Mutational analysis of a minibinder against a CBS domain-containing protein

The target, a CBS domain-containing protein from Acidobacteriota, has the sequence MPAIATWWTKSKSNSKRKTTSQEGAVKVREVMSQNPACCTPTDSAQTVAGIMRDRNVGAVPVVADQRSHTLIGMITDRDFCCAVVADGLDPKKTTIEKFISMNPISCREGENIEKCERLMQYHQVRRIPVVDSDDKVIGIVSQADLALHDRPERVSKTVAEISKADRRPSIAA

The starting design, a minibinder of 66 residues, has the sequence MLIIEVENSLARALLRVLRALKNGEPVEVRIRSPKSGRLRAFLFDPDQPRTAAEIWQQLRDFRYNG

Folding the sequences together gives this model.
Amino acid sequence: MPAIATWWTKSKSNSKRKTTSQEGAVKVREVMSQNPACCTPTDSAQTVAGIMRDRNVGAVPVVADQRSHTLIGMITDRDFCCAVVADGLDPKKTTIEKFISMNPISCREGENIEKCERLMQYHQVRRIPVVDSDDKVIGIVSQADLALHDRPERVSKTVAEISKADRRPSIAA
Amino acid sequence: MLIIEVENSLARALLRVLRALKNGEPVEVRIRSPKSGRLRAFLFDPDQPRTAAEIWQQLRDFRYNG
């Protein structure tokens, strides 16, 4: 009987460390943009480039279809430059199927934002899709989203409030 | 076992594969490479889970590079 109790105790110790590391952590769902524009493999390069222009983004998640939103990859403005424009392809007649990134990088909504920061640095990307337990795209995190939240402990609630006011020009002006 | 012969749409085939695996049904996908003319079958087992991205990458790679 003693051996069983020994394994039990070791398990509890590991749980303590995880609980401590989660305290005060900012979660991905707290900073992510919800309901990002997504595309499918059969969309034309022109359609997806339009999404990028209209949403002011350089990367769009690719989903299996718009109803399921199951993540299968990403496509970037560099993919268009390097494959569509450089090869002189007609963007209206070229689907994105060939150019979808092979290694989709994603985060989960309950993860710590530090993980997304590391993924962005390691893979040199500025946007990471957020998926649920079924790999459905539910959000996207940008480098800008993380920069806005890197300063909450400066505290300065006052400093943050001043910064927000500077971004919103006064009606009296 | 579901057998899917990919004709025009790899994306439609993927959706059928994902639906079948979610329902616990094994799936065989038959793809002809336009480049080589070769025909290949891929077996997906619901007891060996793979993400949609992994399945997509395998099928797309054969279609364009096989």

The site comprises target loop residues Thr40 to Thr42, Ala64, Asp65, Thr70, Leu71, Ile100 and Met102 to Pro104, strand residues Ile72 and Asp135, and helical residues Glu97 and Lys98. The binder initially meets it with Ala11, Leu14 and Leu15 on its first helix and Ala53, Trp56, Gln57, Arg60 and Tyr64 on its second. All structures, and all verdicts on whether binding rises, falls or holds, come from computation rather than measurement. Each step mutates the incumbent, the best design so far, and is compared with it.

The first step, Ala11→His + Arg60→His, is predicted to boost binding greatly. Ala11 touched only the target's Pro41, whereas histidine also reaches Thr40 and Thr42, hydrogen-bonds to Thr42 and the Ala64 backbone, and forms a backbone hydrogen bond with Glu97. His60 keeps the arginine's contacts with the target's Met102 and Glu97 backbone but loses the bond to Lys98. A polar ring filling unused space at position 11 is a plausible explanation, although neither mutation is tested alone. Both are carried forward.

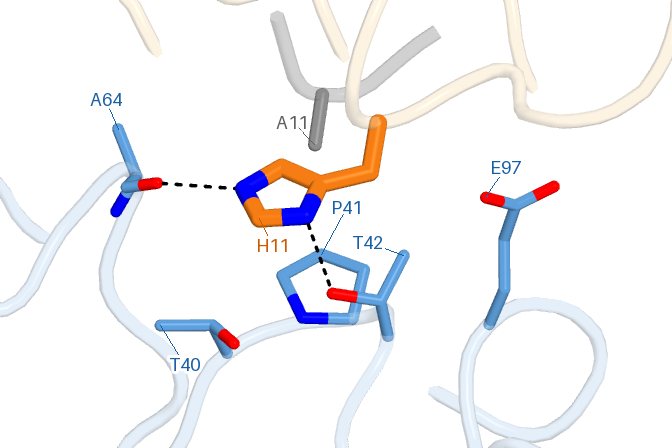
Ala11→His beside target Thr40, Pro41, Thr42, Ala64 and Glu97, with the old side chain gray, the new one orange and target residues blue. Each close-up shows one of several predicted models, with close polar atoms joined by dashes; the discussion ignores those that don't recur across predictions.

Ala53→Gln + Trp56→Phe + Gln57→Arg is computed to be unfavorable. Gln53 still lies against the target's Ile72 and Pro104, and Arg57 adds a hydrogen bond to its Asn103. Phe56 retains the tryptophan's hydrophobic partners, target Pro41, Ile72, Ile100 and Met102, but no longer reaches Glu97. The smaller ring may fill this surface less well.

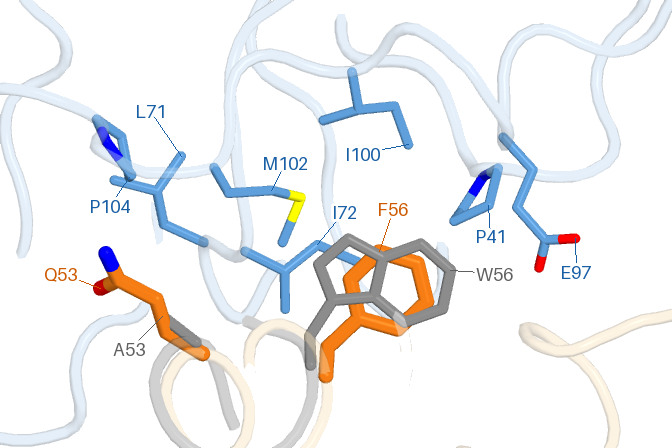
Trp56→Phe and Ala53→Gln with target Pro41, Ile72, Glu97, Ile100, Met102 and Pro104.

Leu14→Pro + Ala53→Glu is predicted to be strongly deleterious, and the binder cannot be placed reliably. Both original residues rested on the target's Ile72, with Ala53 also touching Pro104. Proline tends to disrupt helices, and glutamate brings charge to a nonpolar patch, so either could be responsible.

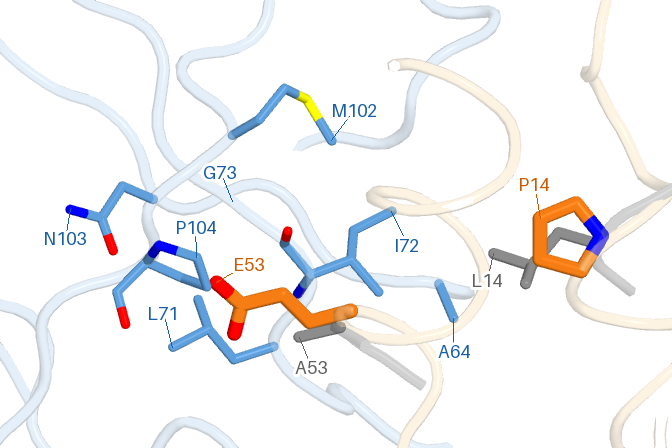
Ala53→Glu and Leu14→Pro, overlaid on the earlier pose, near target Ala64, Ile72 and Pro104.

With Leu10→Ala + Leu14→Ile + Leu18→Val, predicted binding diminishes sharply and the binding mode becomes uncertain. Only Leu14 had a firm partner, the target's Ile72, while Leu10 and Leu18 merely grazed its Glu97 and Ala64. Isoleucine and valine branch close to the backbone and suit helices less well than leucine, which may unsettle the first helix.

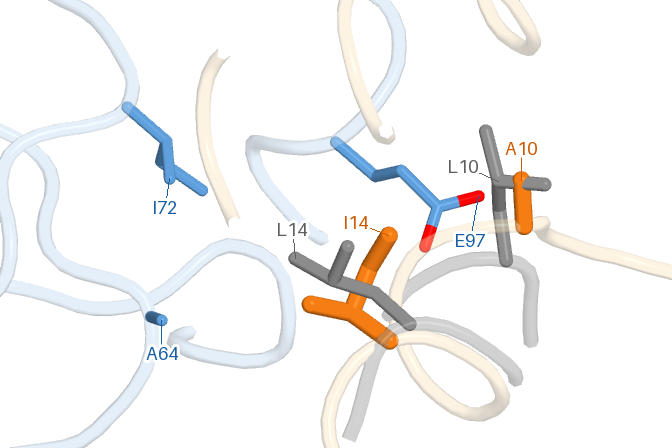
Leu14→Ile and Leu10→Ala, overlaid on the earlier pose, with target Ala64, Ile72 and Glu97.

Leu39→Glu + Arg63→Tyr is computed to be favorable and joins the incumbent. Neither position, in the third strand and second helix respectively, touches the target consistently before or after, and the binder's His11 loses its packing against target Thr40. The contacts do not explain the gain.

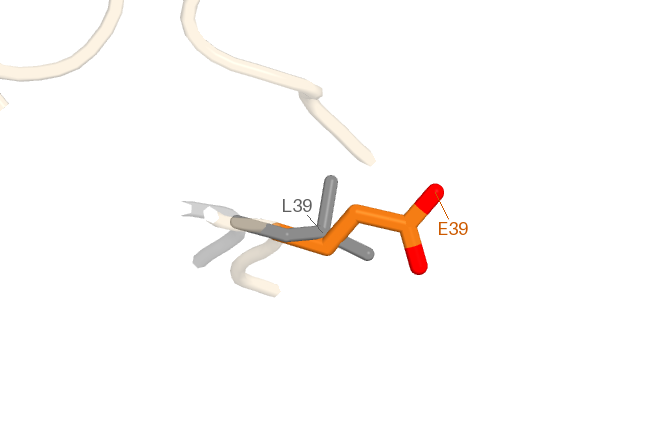
Leu39→Glu, with no target residue near enough to be drawn.

Leu15→His + His60→Asn + Tyr64→Trp is predicted to diminish binding severely, leaving no dependable model of the complex. Leu15 had covered the target's Ala64 and Asp65. His60 and Tyr64 both lay against its Lys98 and hydrogen-bonded to its Glu97. Tryptophan lacks the tyrosine hydroxyl and asparagine offers less packing surface than histidine, but the three effects cannot be separated.

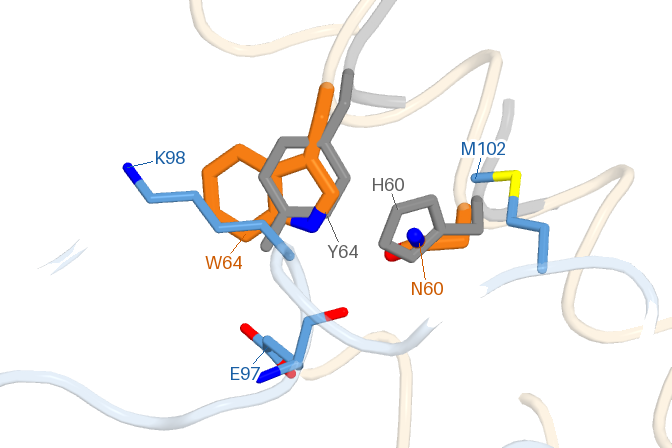
His60→Asn and Tyr64→Trp with target Glu97, Lys98 and Met102.

The next step, Leu18→Arg + Ala53→Gln, is computed to be unfavorable. Arg18, replacing a marginal contact, reaches the target's Thr70, bonds to the Asp134 backbone and forms a salt bridge with Asp135. Gln53 adds target Leu71 and a hydrogen bond to the Ile105 backbone. Meanwhile the binder's His11 loses its hold on target Thr42 and Ala64, suggesting that the new contacts come at the expense of more valuable ones.

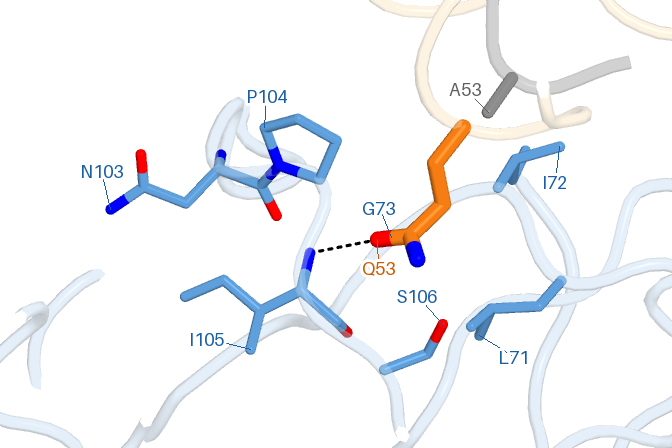
Ala53→Gln among target Leu71, Ile72, Pro104 and Ile105.

For Leu18→Arg + Gln57→Arg, the predicted effect is strongly deleterious. Arg18 again pairs with the target's Asp135, and the binder's Lys22 pairs with Asp134, while Arg57 touches only Met102, as glutamine did. His11 loses the same contacts as before. Since both steps share Arg18, it may be drawing the binder toward the aspartates and away from Thr42.

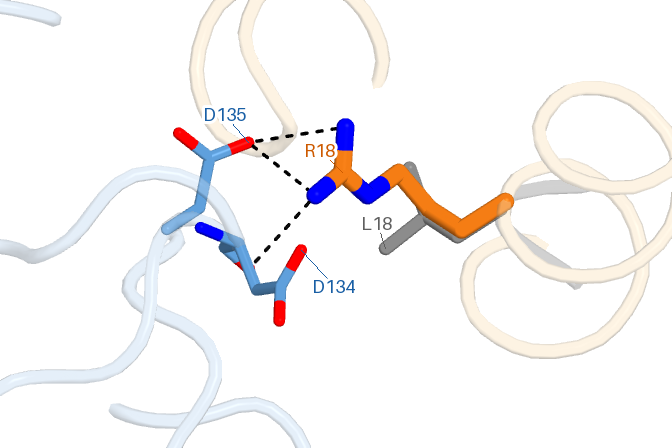
Leu18→Arg near target Asp134 and Asp135, with the old binder laid onto the new pose.

Leu14→Val + Gln57→Val is computed to be highly unfavorable. Val57 adds the target's Pro104 to the existing Met102 contact, but Val14 no longer reaches Ile72. New contacts elsewhere, from binder Leu10 to target Glu97 and binder Thr51 to target Asp135, apparently do not compensate. Position 14 may need the length and shape of leucine.

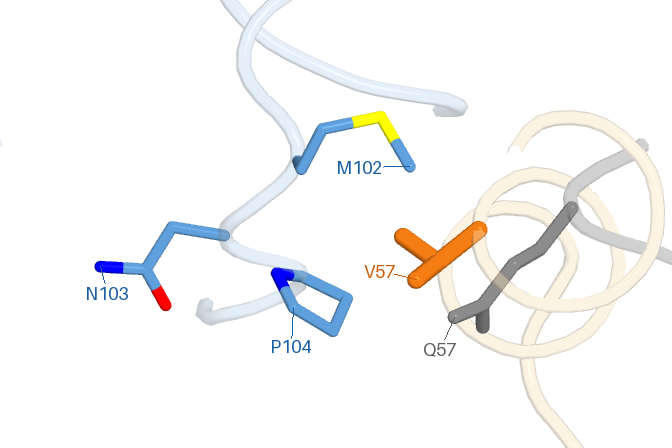
Gln57→Val beside target Met102, Asn103 and Pro104.

A large drop in binding is predicted for Leu15→Phe + Ala52→Val, which yields no trustworthy placement. Leu15 sat against the target's Ala64 and Asp65, and Ala52 only skimmed its Thr70, Leu71 and Ile72. Both replacements are bulkier and may crowd the interface.

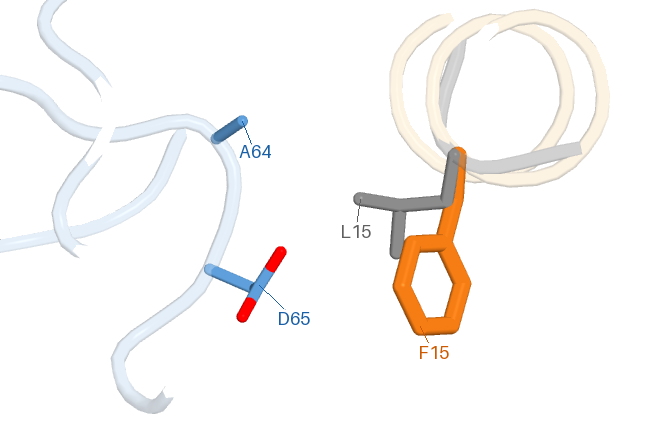
Leu15→Phe, overlaid on the earlier pose, next to target Ala64 and Asp65.

Leu15→Ile + Leu18→Tyr is predicted to be markedly deleterious. Tyr18 gains contact with the target's Thr70, but Ile15 loses Asp65 and scarcely meets Ala64. Because isoleucine and leucine are isomers, the lost packing suggests that shape matters here as well as hydrophobicity.

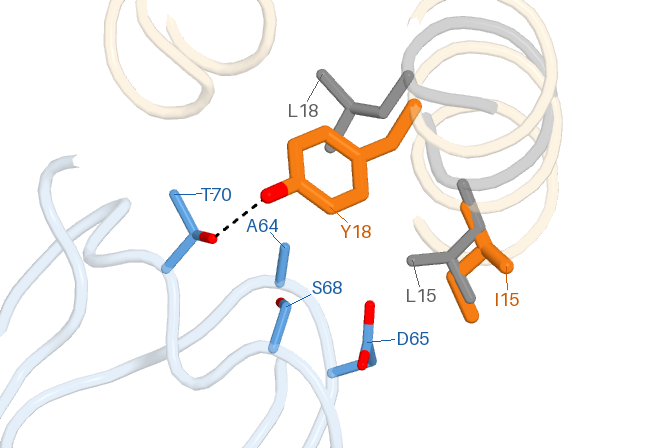
Leu15→Ile and Leu18→Tyr with target Ala64, Asp65, Ser68 and Thr70.

Arg19→Ala + Gln57→Arg + Leu59→Met is predicted to be beneficial, and all three mutations enter the incumbent. Positions 19 and 59 have no stable target contact in either form. The longer Arg57 keeps the target's Met102 while also packing against Asn103 and hydrogen-bonding to it. This may contribute, but Arg57 also appeared in two unfavorable combinations, one with the same bond, so its value remains unproven.

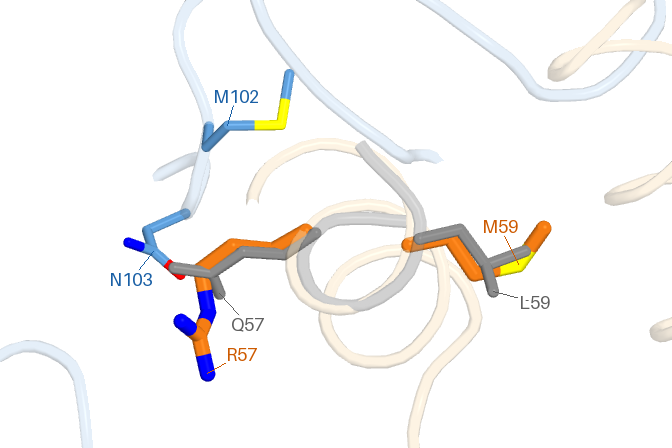
Gln57→Arg and Leu59→Met with target Met102 and Asn103.

His11→Glu + Arg57→Gln is predicted to diminish binding greatly, and no clear pose emerges. The step removes the ring that engaged the target's Pro41, Thr42 and Ala64, along with the arginine that reached its Asn103. Earlier incumbents tolerated Gln57, so suspicion falls mainly on Glu11, which cannot donate a hydrogen bond to a backbone carbonyl when charged.

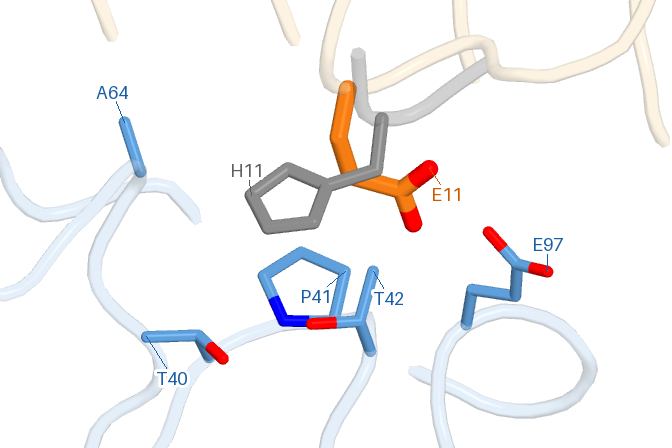
His11→Glu with target Thr40, Pro41, Thr42, Ala64 and Glu97.

Leu10→Arg + Ala52→Thr is computed to be very unfavorable, with the binder's position unresolved. The original residues made only glancing contacts, Leu10 with the target's Glu97 and Ala52 with its Thr70 to Ile72, so lost contacts explain little. Threonine, like valine earlier, may be too bulky at position 52.

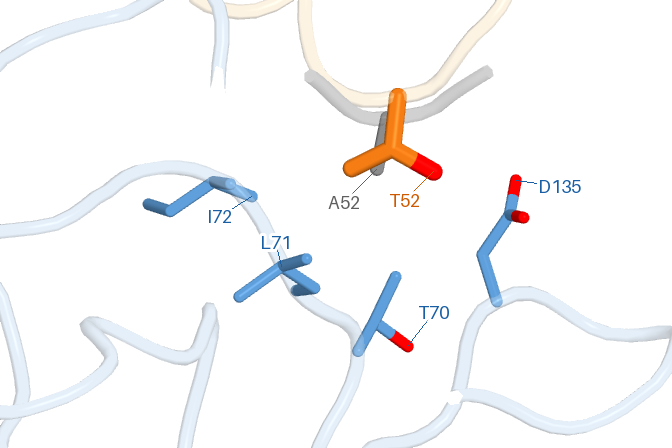
Ala52→Thr near target Thr70, Leu71, Ile72 and Asp135.

Predicted binding falls steeply with Leu10→Arg + Ala53→Trp, again without a credible complex. Ala53 fitted against the target's Ile72 and Pro104, where an indole may find no room. Every combination enlarging this alanine has fared worse, although Arg10, shared with the preceding step, could also account for this result.

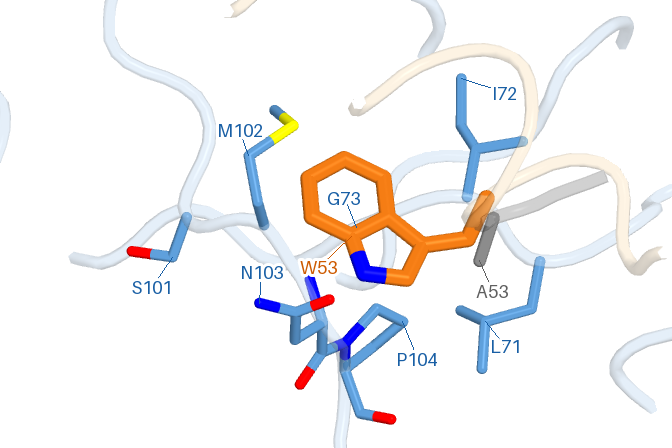
Ala53→Trp, overlaid on the earlier pose, among target Leu71, Ile72, Met102 and Pro104.

Arg57→Tyr + His60→Glu is predicted to be severely deleterious and gives no settled pose. Both original side chains flanked the target's Met102, with Arg57 bonding to its Asn103 and His60 to its Glu97 backbone. Glutamate would probably forfeit the latter bond and might be repelled by Glu97, while tyrosine is less adaptable than arginine.

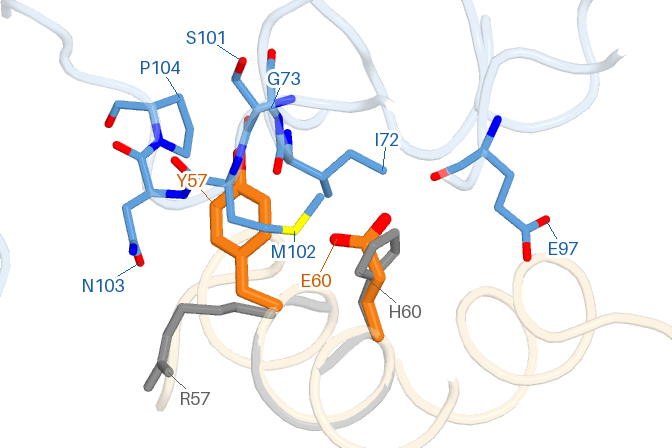
Arg57→Tyr and His60→Glu, overlaid on the earlier pose, with target Glu97, Met102 and Asn103.

The best design overall therefore carries Ala11→His + Arg19→Ala + Leu39→Glu + Gln57→Arg + Leu59→Met + Arg60→His + Arg63→Tyr. It is predicted to bind far better than the starting design, with a confidently modelled interface.

Its sequence is MLIIEVENSLHRALLRVLAALKNGEPVEVRIRSPKSGRERAFLFDPDQPRTAAEIWRQMHDFYYNG

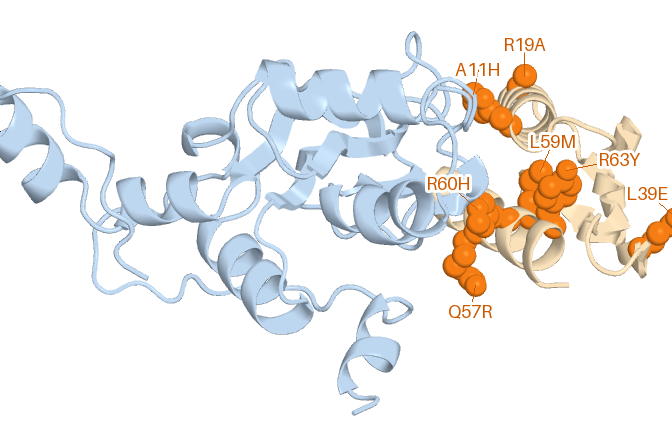
The final complex, with the target pale blue, the binder pale orange and side chains that differ from the start as orange spheres.

Although no mutation was tested alone, the predictions favor a hydrophobic center bordered by hydrogen bonds. The center consists of a large aromatic, binder Trp56, across target Pro41, Ile72, Ile100 and Met102, with Leu14 and the small Ala53 against target Ile72 and Leu15 against target Ala64 and Asp65. Around it, the favored binder residues are His11 for target Thr42 and the Ala64 backbone, His60 and Tyr64 for target Glu97 and Lys98, and, more tentatively, Arg57 for target Asn103. The predictions argue against enlarging binder positions 52 and 53, replacing the first helix's leucines, putting glutamate at 11 or 60, and reaching for the target's Asp135 at the cost of the His11 contacts.